Q: The target is a bacterial acylphosphatase.

Target sequence: METMHLLISGKVQGVFFRETSRRLAEKLHINGWIKNCADGKVEAVVTGDKSEVEQFIEFCKTGPERAFVEKVEVSKREKTDFKKFEVIRNH

Starting minibinder: LGEELTALVARLRRFAANPRAFSPAEIRALLREMRRALPPSMRRSARLNARAERFYRAGRLEEAIPLIKRVGHDLLDQNQRRLDAAGLGGPYDP

Modelled complex:
């Protein structure tokens, strides 16, 4: 199990990125959260098995069909357990 | 013509995900197709594409990559607007 932080740049908001990511996370048994940032990026923190987290990161490099991903910045975080995968809307 | 833009955009999305997986011949084809796909009204994108071509010809791929990505983003936007206007666009994330 490992925890990873992702910062995703490009045409990534308004394209179902967060909901598509939630569906994939459910299939991969990944917990954490994903949100839209004010600067137009998408940010996520994900915890899961190494191979499943790698698959999730690979998906993020392309994103859903309407997305155009220009960059995915990945960094390791101190392991954090989450109870679910949450799509963060409205703060 | 519309299907050609859609196919180009799909290839550009793959390029953006992994630019190093593309051969020199493939990158030259992308640049050529991007130039042909840009309408005259997209002047900024055309300038960026011309800069990307110049960097690539000079052997400066790392400097061409972000410009190719930016033009690819612009072409995806153009293609999506075209599809939406024709009633062929998909759903939107609110």
């Amino acid at each position: 199990m490992e925890t990873m932080h992702l910062l995703i740049s490009g045409k990534v908001q308004g394209v179902f990125f967060r909901e598509t990511s939630r569906r994939l996370a459910e299939k991969l048994h990944i917990n954490g959260w994903i949100k839209n940032c004010a600067d137009g990026k998408v940010e996520a923190v994900v915890t899961g098995d190494k191979s499943e987290v790698e698959q999730f990161i690979e998906f993020c490099k392309t994103g859903p069909e309407r997305a155009f991903v220009e960059k995915v910045e990945v960094s390791k975080r101190e392991k954090t357990d989450f109870k679910k995968f949450e799509v963060i809307r409205n703060h | 013509l519309g299907e050609e833009l859609t196919a180009l955009v799909a290839r550009l999305r793959r390029f953006a995900a992994n630019p190093r997986a593309f051969s020199p011949a493939e990158i030259r084809a992308l640049l050529r197709e991007m130039r042909r796909a840009l309408p005259p009204s997209m002047r900024r994108s055309a300038r960026l594409n011309a800069r990307a071509e110049r960097f690539y010809r000079a052997g400066r791929l790392e400097e061409a990559i972000p410009l190719i990505k930016r033009v690819g983003h612009d072409l995806l936007d153009q293609n999506q607007r075209r599809l939406d206007a024709a009633g062929l666009g998909g759903p939107y994330d609110p």

A: All structures and binding outcomes here are computational predictions, and none has been measured.

Q: How does the A16L design bind compared with the starting sequence?

A: It is predicted to bind far more weakly. Binder A16, in helix 1, rests against target F68, and with leucine no reliable complex emerges. The space probably fits only a small side chain.

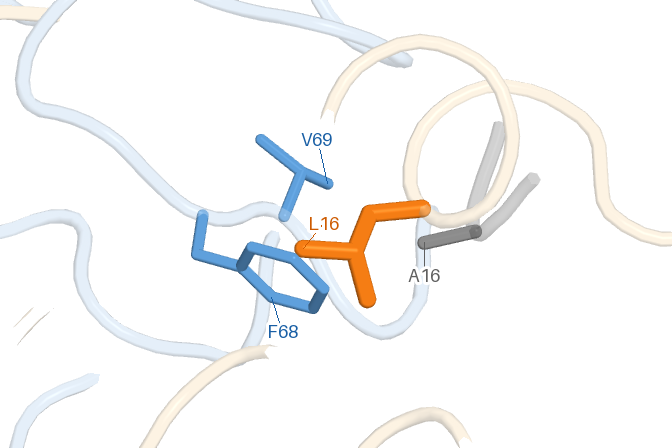
A16L laid onto the parent's pose near target F68 and V69, with the old side chain gray, the new one orange and target residues blue. The close-ups each come from a single predicted structure, whose polar contacts are dashed; the text goes by what most predictions agree on, which may be fewer bonds.

Q: Does R13K cost us any binding?

A: No, predicted binding holds, and the parent sequence stays. Binder R13, in helix 1, hydrogen-bonds to the backbone of target T62, G63, P64 and A67. Lysine bonds to that of P64, E65 and A67, suggesting that another long, positive donor can serve this loop.

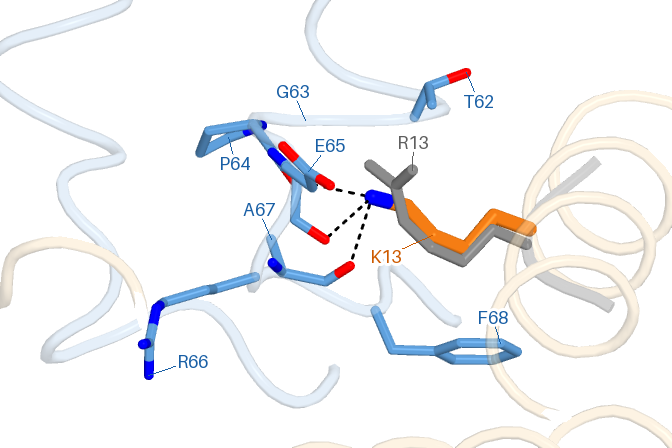
R13K beside target residues T62 through F68.

Q: Is N18H an upgrade?

A: Yes, a predicted upgrade, and it joins the parent sequence. Binder loop residue N18 has no steady target contact, whereas histidine hydrogen-bonds to target E58. That added link may outweigh the loss of binder D93's bond to the target F16 backbone.

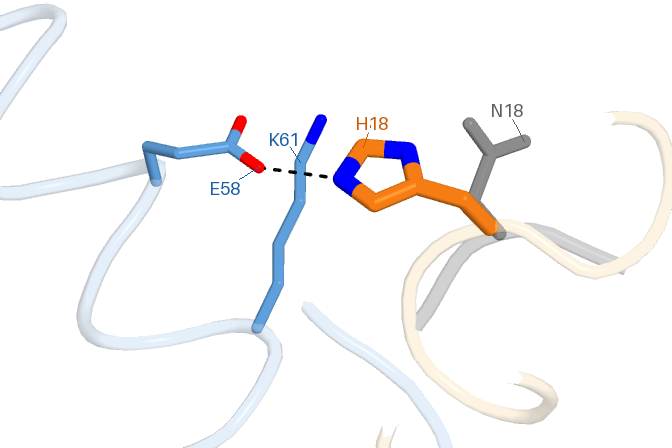
N18H with target E58 and K61.

Q: How does Y92F+D93P compare with the parent sequence?

A: Modelled binding is about the same, so neither change is kept. In the binder's tail, phenylalanine still touches target R66 but lacks tyrosine's hydrogen bond to it. Proline gives up salt bridges to target R18 and R89 while lying against G14, V15 and F16. Those polar links appear dispensable.

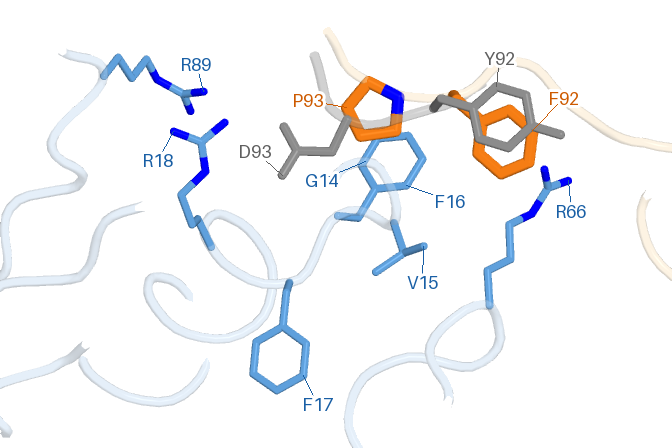
Y92F+D93P near target G14 through R18, R66 and R89.

Q: With H18 in place, does A16L cost anything?

A: Yes, much of the predicted binding is lost. Alanine's contact with target F68 again gives way to an uncertain placement of the binder, so the added histidine does not seem to offset the likely crowding.

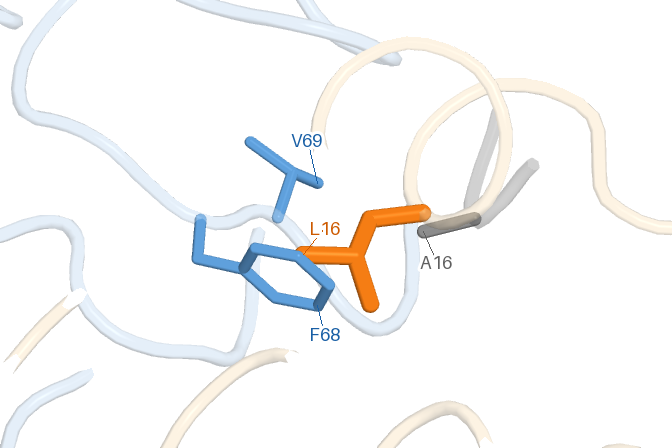
A16L laid onto the parent's pose beside target F68 and V69.

Q: Is H73T an upgrade?

A: No, a large predicted downgrade. Binder H73, in helix 4, touches target K11 and F68 and hydrogen-bonds to E70. Threonine yields no dependable bound structure, perhaps because it is too short to cover that patch, and its branching is less suited to a helix.

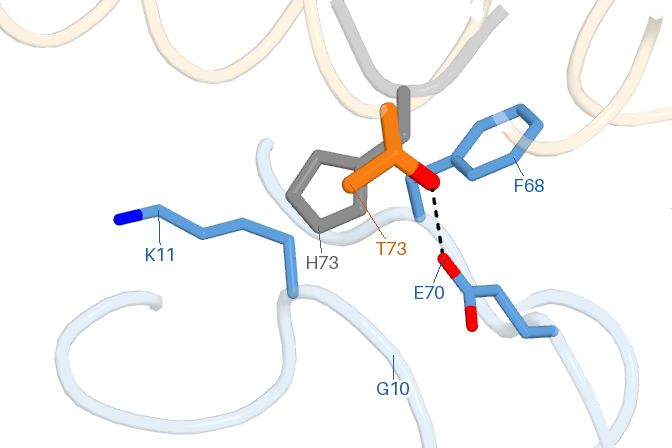
H73T with target G10, K11, F68 and E70.

Q: How does the H73M design bind?

A: It is predicted to bind far more tightly and becomes the parent sequence. Methionine gives up the hydrogen bond to target E70 and lies against G10, F68 and E70, while binder D77 gains contact with target K11. A long, flexible, nonpolar side chain plausibly fits these strands better.

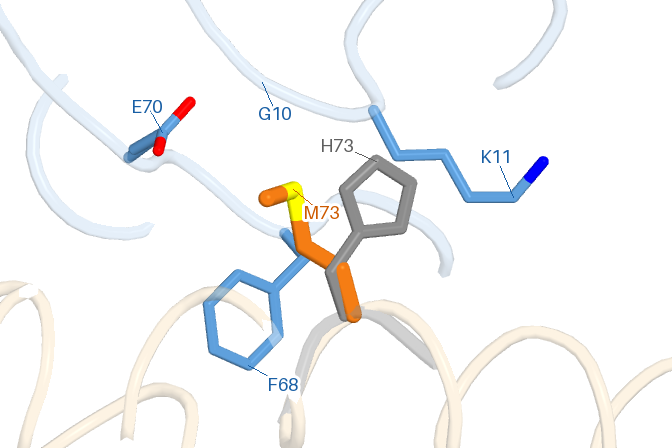
H73M with target G10, K11, F68 and E70.

Q: Is there a cost to D77L?

A: No, computed binding holds, though the change is not kept. This helix 4 position loses its salt bridge to target K11 but still touches it. Among several shifts elsewhere, binder R70 gains a salt bridge to target E70, which may compensate.

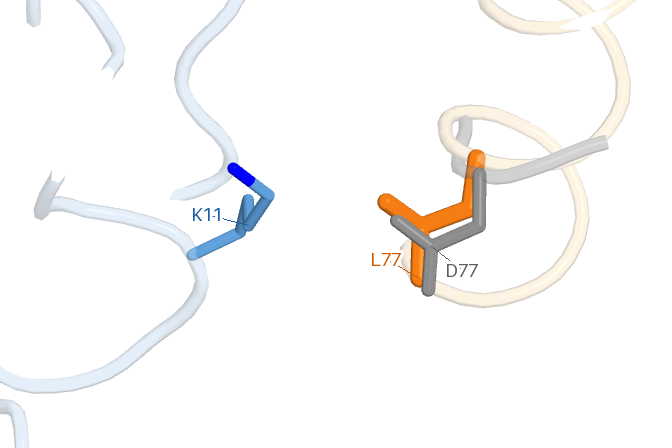
D77L beside target K11.

Q: Is R13V+Y92I an upgrade?

A: No, a steep predicted downgrade, with no credible docking. Valine cannot replace binder R13's hydrogen bonds to the target backbone, whereas binder Y92 only grazes the target in the parent sequence. That points toward R13V, but the paired changes leave the cause unsettled.

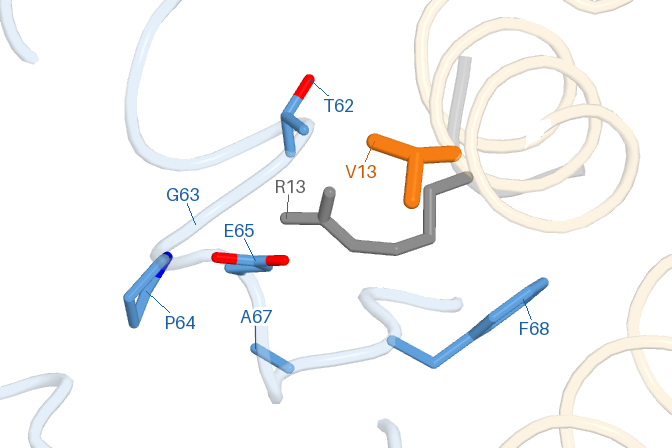
R13V laid onto the parent's pose near target T62 through E65, A67 and F68.

Q: How does G72L compare with the parent sequence?

A: It is expected to bind far more weakly. Binder G72, in helix 4, just brushes target F68, and leucine leaves the binding arrangement unresolved. Having no side chain here probably lets the helix approach the ring.

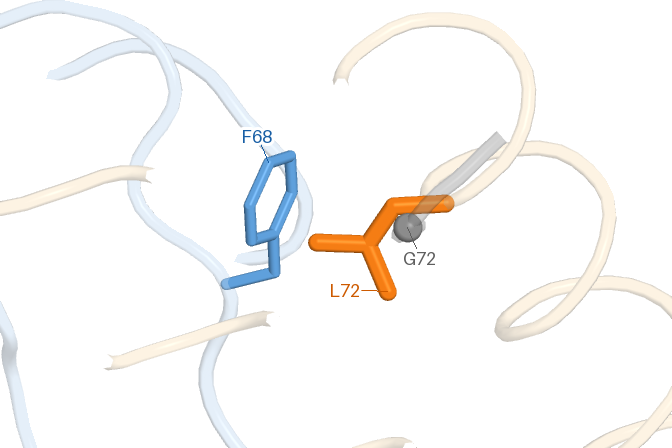
G72L beside target F68.

Q: Does L76H+Y92R cost us anything?

A: No, it gains predicted binding, and both changes enter the parent sequence. Binder L76, in helix 4, touches target K11 and F68. Histidine keeps the F68 contact, meets R66 and A67, and hydrogen-bonds to the R66 backbone. Binder R92 puts a positive charge near the positive target R66, so histidine seems the likelier contributor, though neither change is tested alone.

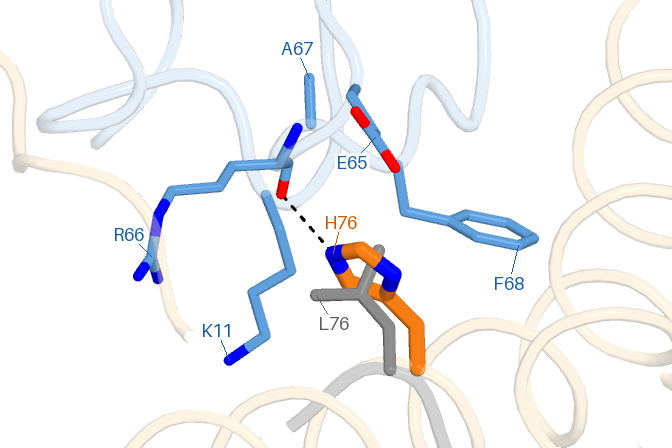
L76H with target K11 and E65 through F68.

Q: Is R13W an upgrade?

A: No, a large downgrade in the predictions. Tryptophan touches target T62, E65 and F68, but of arginine's backbone hydrogen bonds it retains only the one to A67. Bulk apparently cannot substitute for that network.

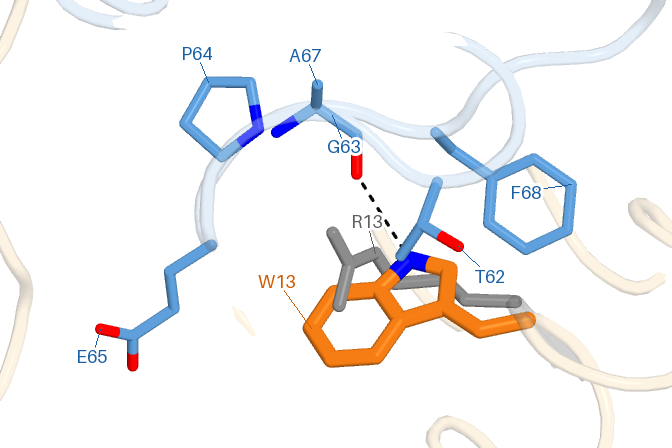
R13W with target T62 through E65, A67 and F68.

Q: How does H76I+P91L bind?

A: Far more weakly than the parent sequence, as modelled. Isoleucine still meets target R66 and F68 but loses the backbone hydrogen bond, and binder D84 and G90 also lose their links to R66. Binder loop position 91 touches target F16 either way. A loosened hold on R66 may explain the drop, though losing proline's rigidity could contribute.

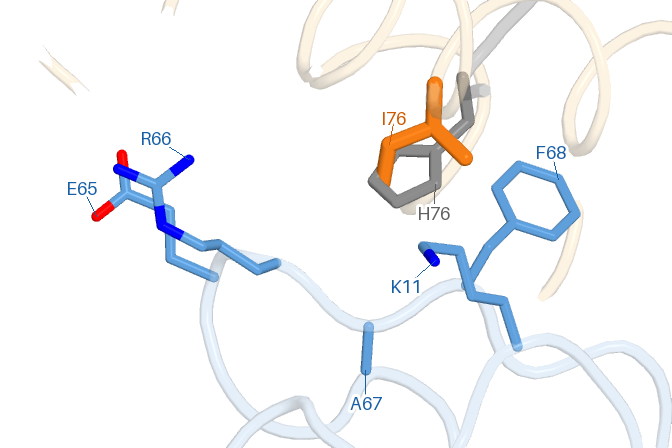
H76I with target K11 and E65 through F68.

Q: Does R70M cost any binding?

A: No, predicted binding holds, and the parent sequence stays. Binder R70, in helix 4, forms a salt bridge with target E70, which methionine hardly reaches. That charge pair seems to add little.

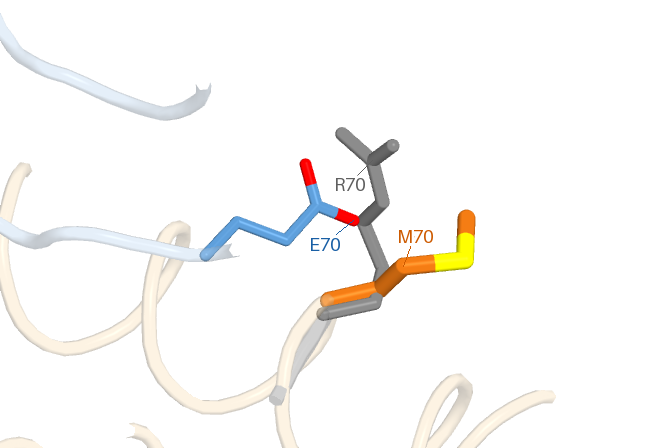
R70M beside target E70.

Q: Is P94Q an upgrade?

A: No, more of a predicted sidegrade, and it is not kept. The binder's terminal proline skims target F16 and R18. With glutamine, the binder backbone hydrogen-bonds to R18, but a chain end may be too mobile to benefit.

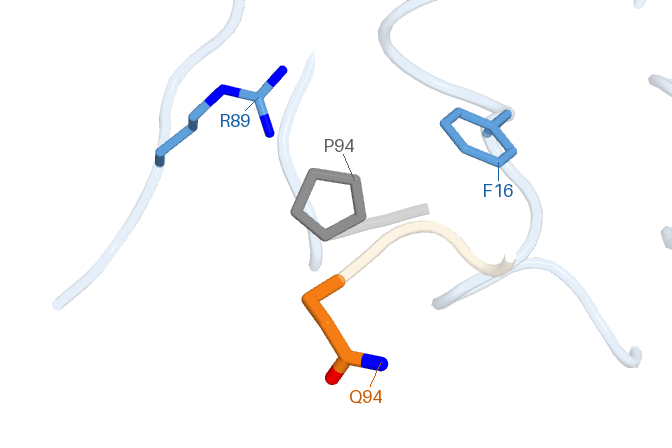
P94Q with target F16 and R89.

Q: How does the R13M design compare?

A: Its computed binding is far weaker. Methionine touches target T62 and F68 but makes none of arginine's hydrogen bonds, and binder L12 loses contact with F68. Binder H76 gains bonds to the backbone of target E65 and A67, apparently too little to compensate.

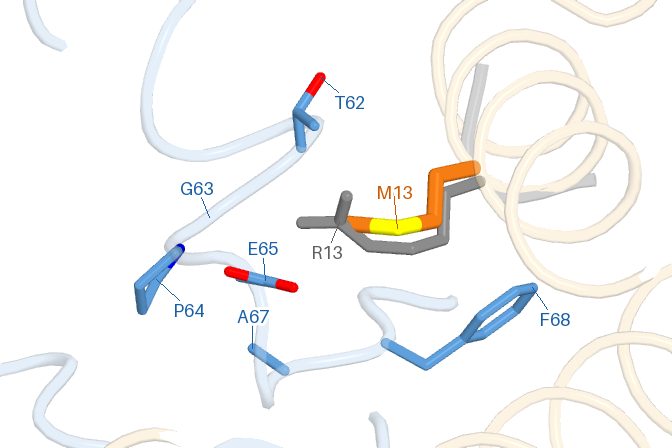
R13M with target T62 through E65, A67 and F68.

Q: Does G89E cost us anything?

A: No, expected binding holds, and the parent sequence is unchanged. Either residue at this binder loop position only grazes target R66, so the added negative charge forms no salt bridge.

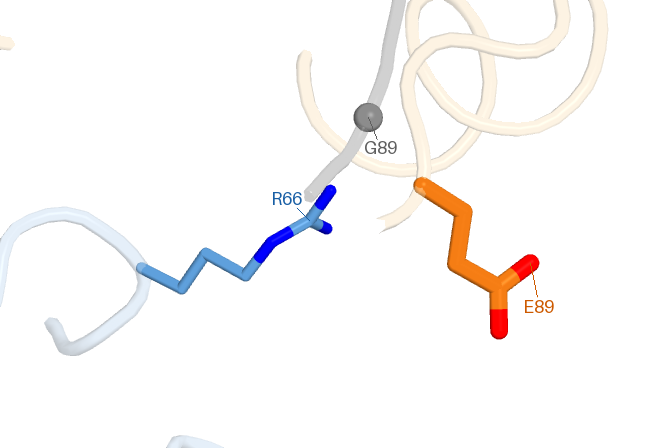
G89E beside target R66.

Q: Is M73Y+D93Y an upgrade?

A: No, a predicted sidegrade, and neither change is kept. Binder Y73 covers target G10, K11 and F68, as methionine does in this parent sequence, and adds E70. Binder Y93 still touches target G14 and F16 but loses aspartate's hydrogen bonds to them. Both changes may be tolerated, or their effects may cancel.

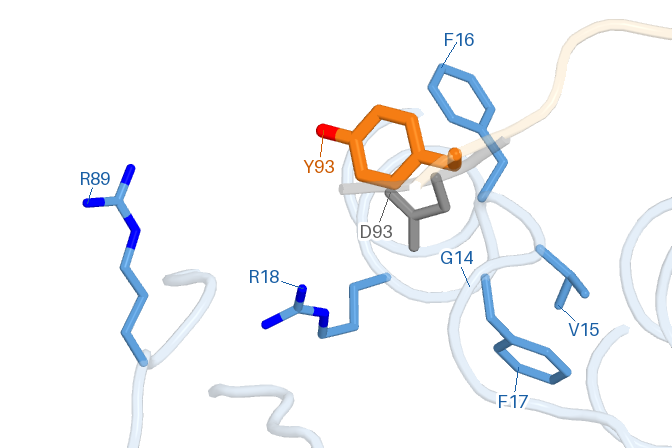
D93Y with target G14 through R18 and R89.

Q: Which design ranks best overall?

A: The one carrying N18H+H73M+L76H+Y92R, which is predicted to bind far better than the start, with a confidently modelled interface.

Its sequence: LGEELTALVARLRRFAAHPRAFSPAEIRALLREMRRALPPSMRRSARLNARAERFYRAGRLEEAIPLIKRVGMDLHDQNQRRLDAAGLGGPRDP

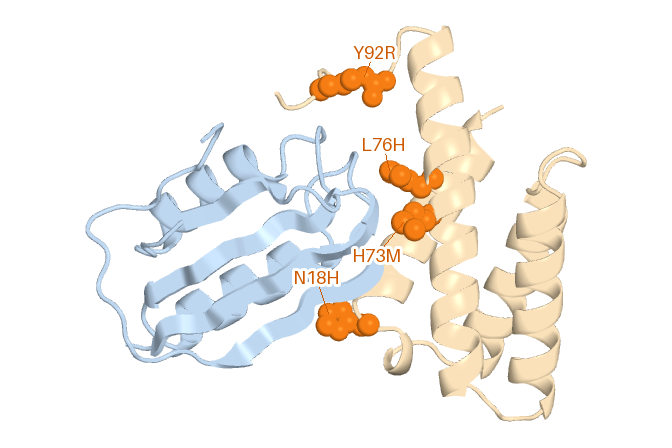
The final complex, with the target pale blue, the binder pale orange and side chains that differ from the start as orange spheres.

Q: What does this target want from a binder?

A: The predictions favor helices 1 and 4 closing around target F68 while hydrogen-bonding to the neighboring loop's backbone. On the binder, that means a long, positive donor at position 13, either arginine or lysine, and very small residues at 16 and 72. Position 73 favors a sizeable, mostly nonpolar side chain such as methionine. Histidine at 18 reaches target E58, and histidine at 76, favored in combination with R92, reaches the target R66 backbone.

The predictions argue against leucine at binder positions 16 or 72, threonine at 73, hydrophobic replacements at 13, and the H76I+P91L pair. They leave more freedom at binder positions 70, 77, 89 and 92 through 94, where the salt bridges tested appear optional.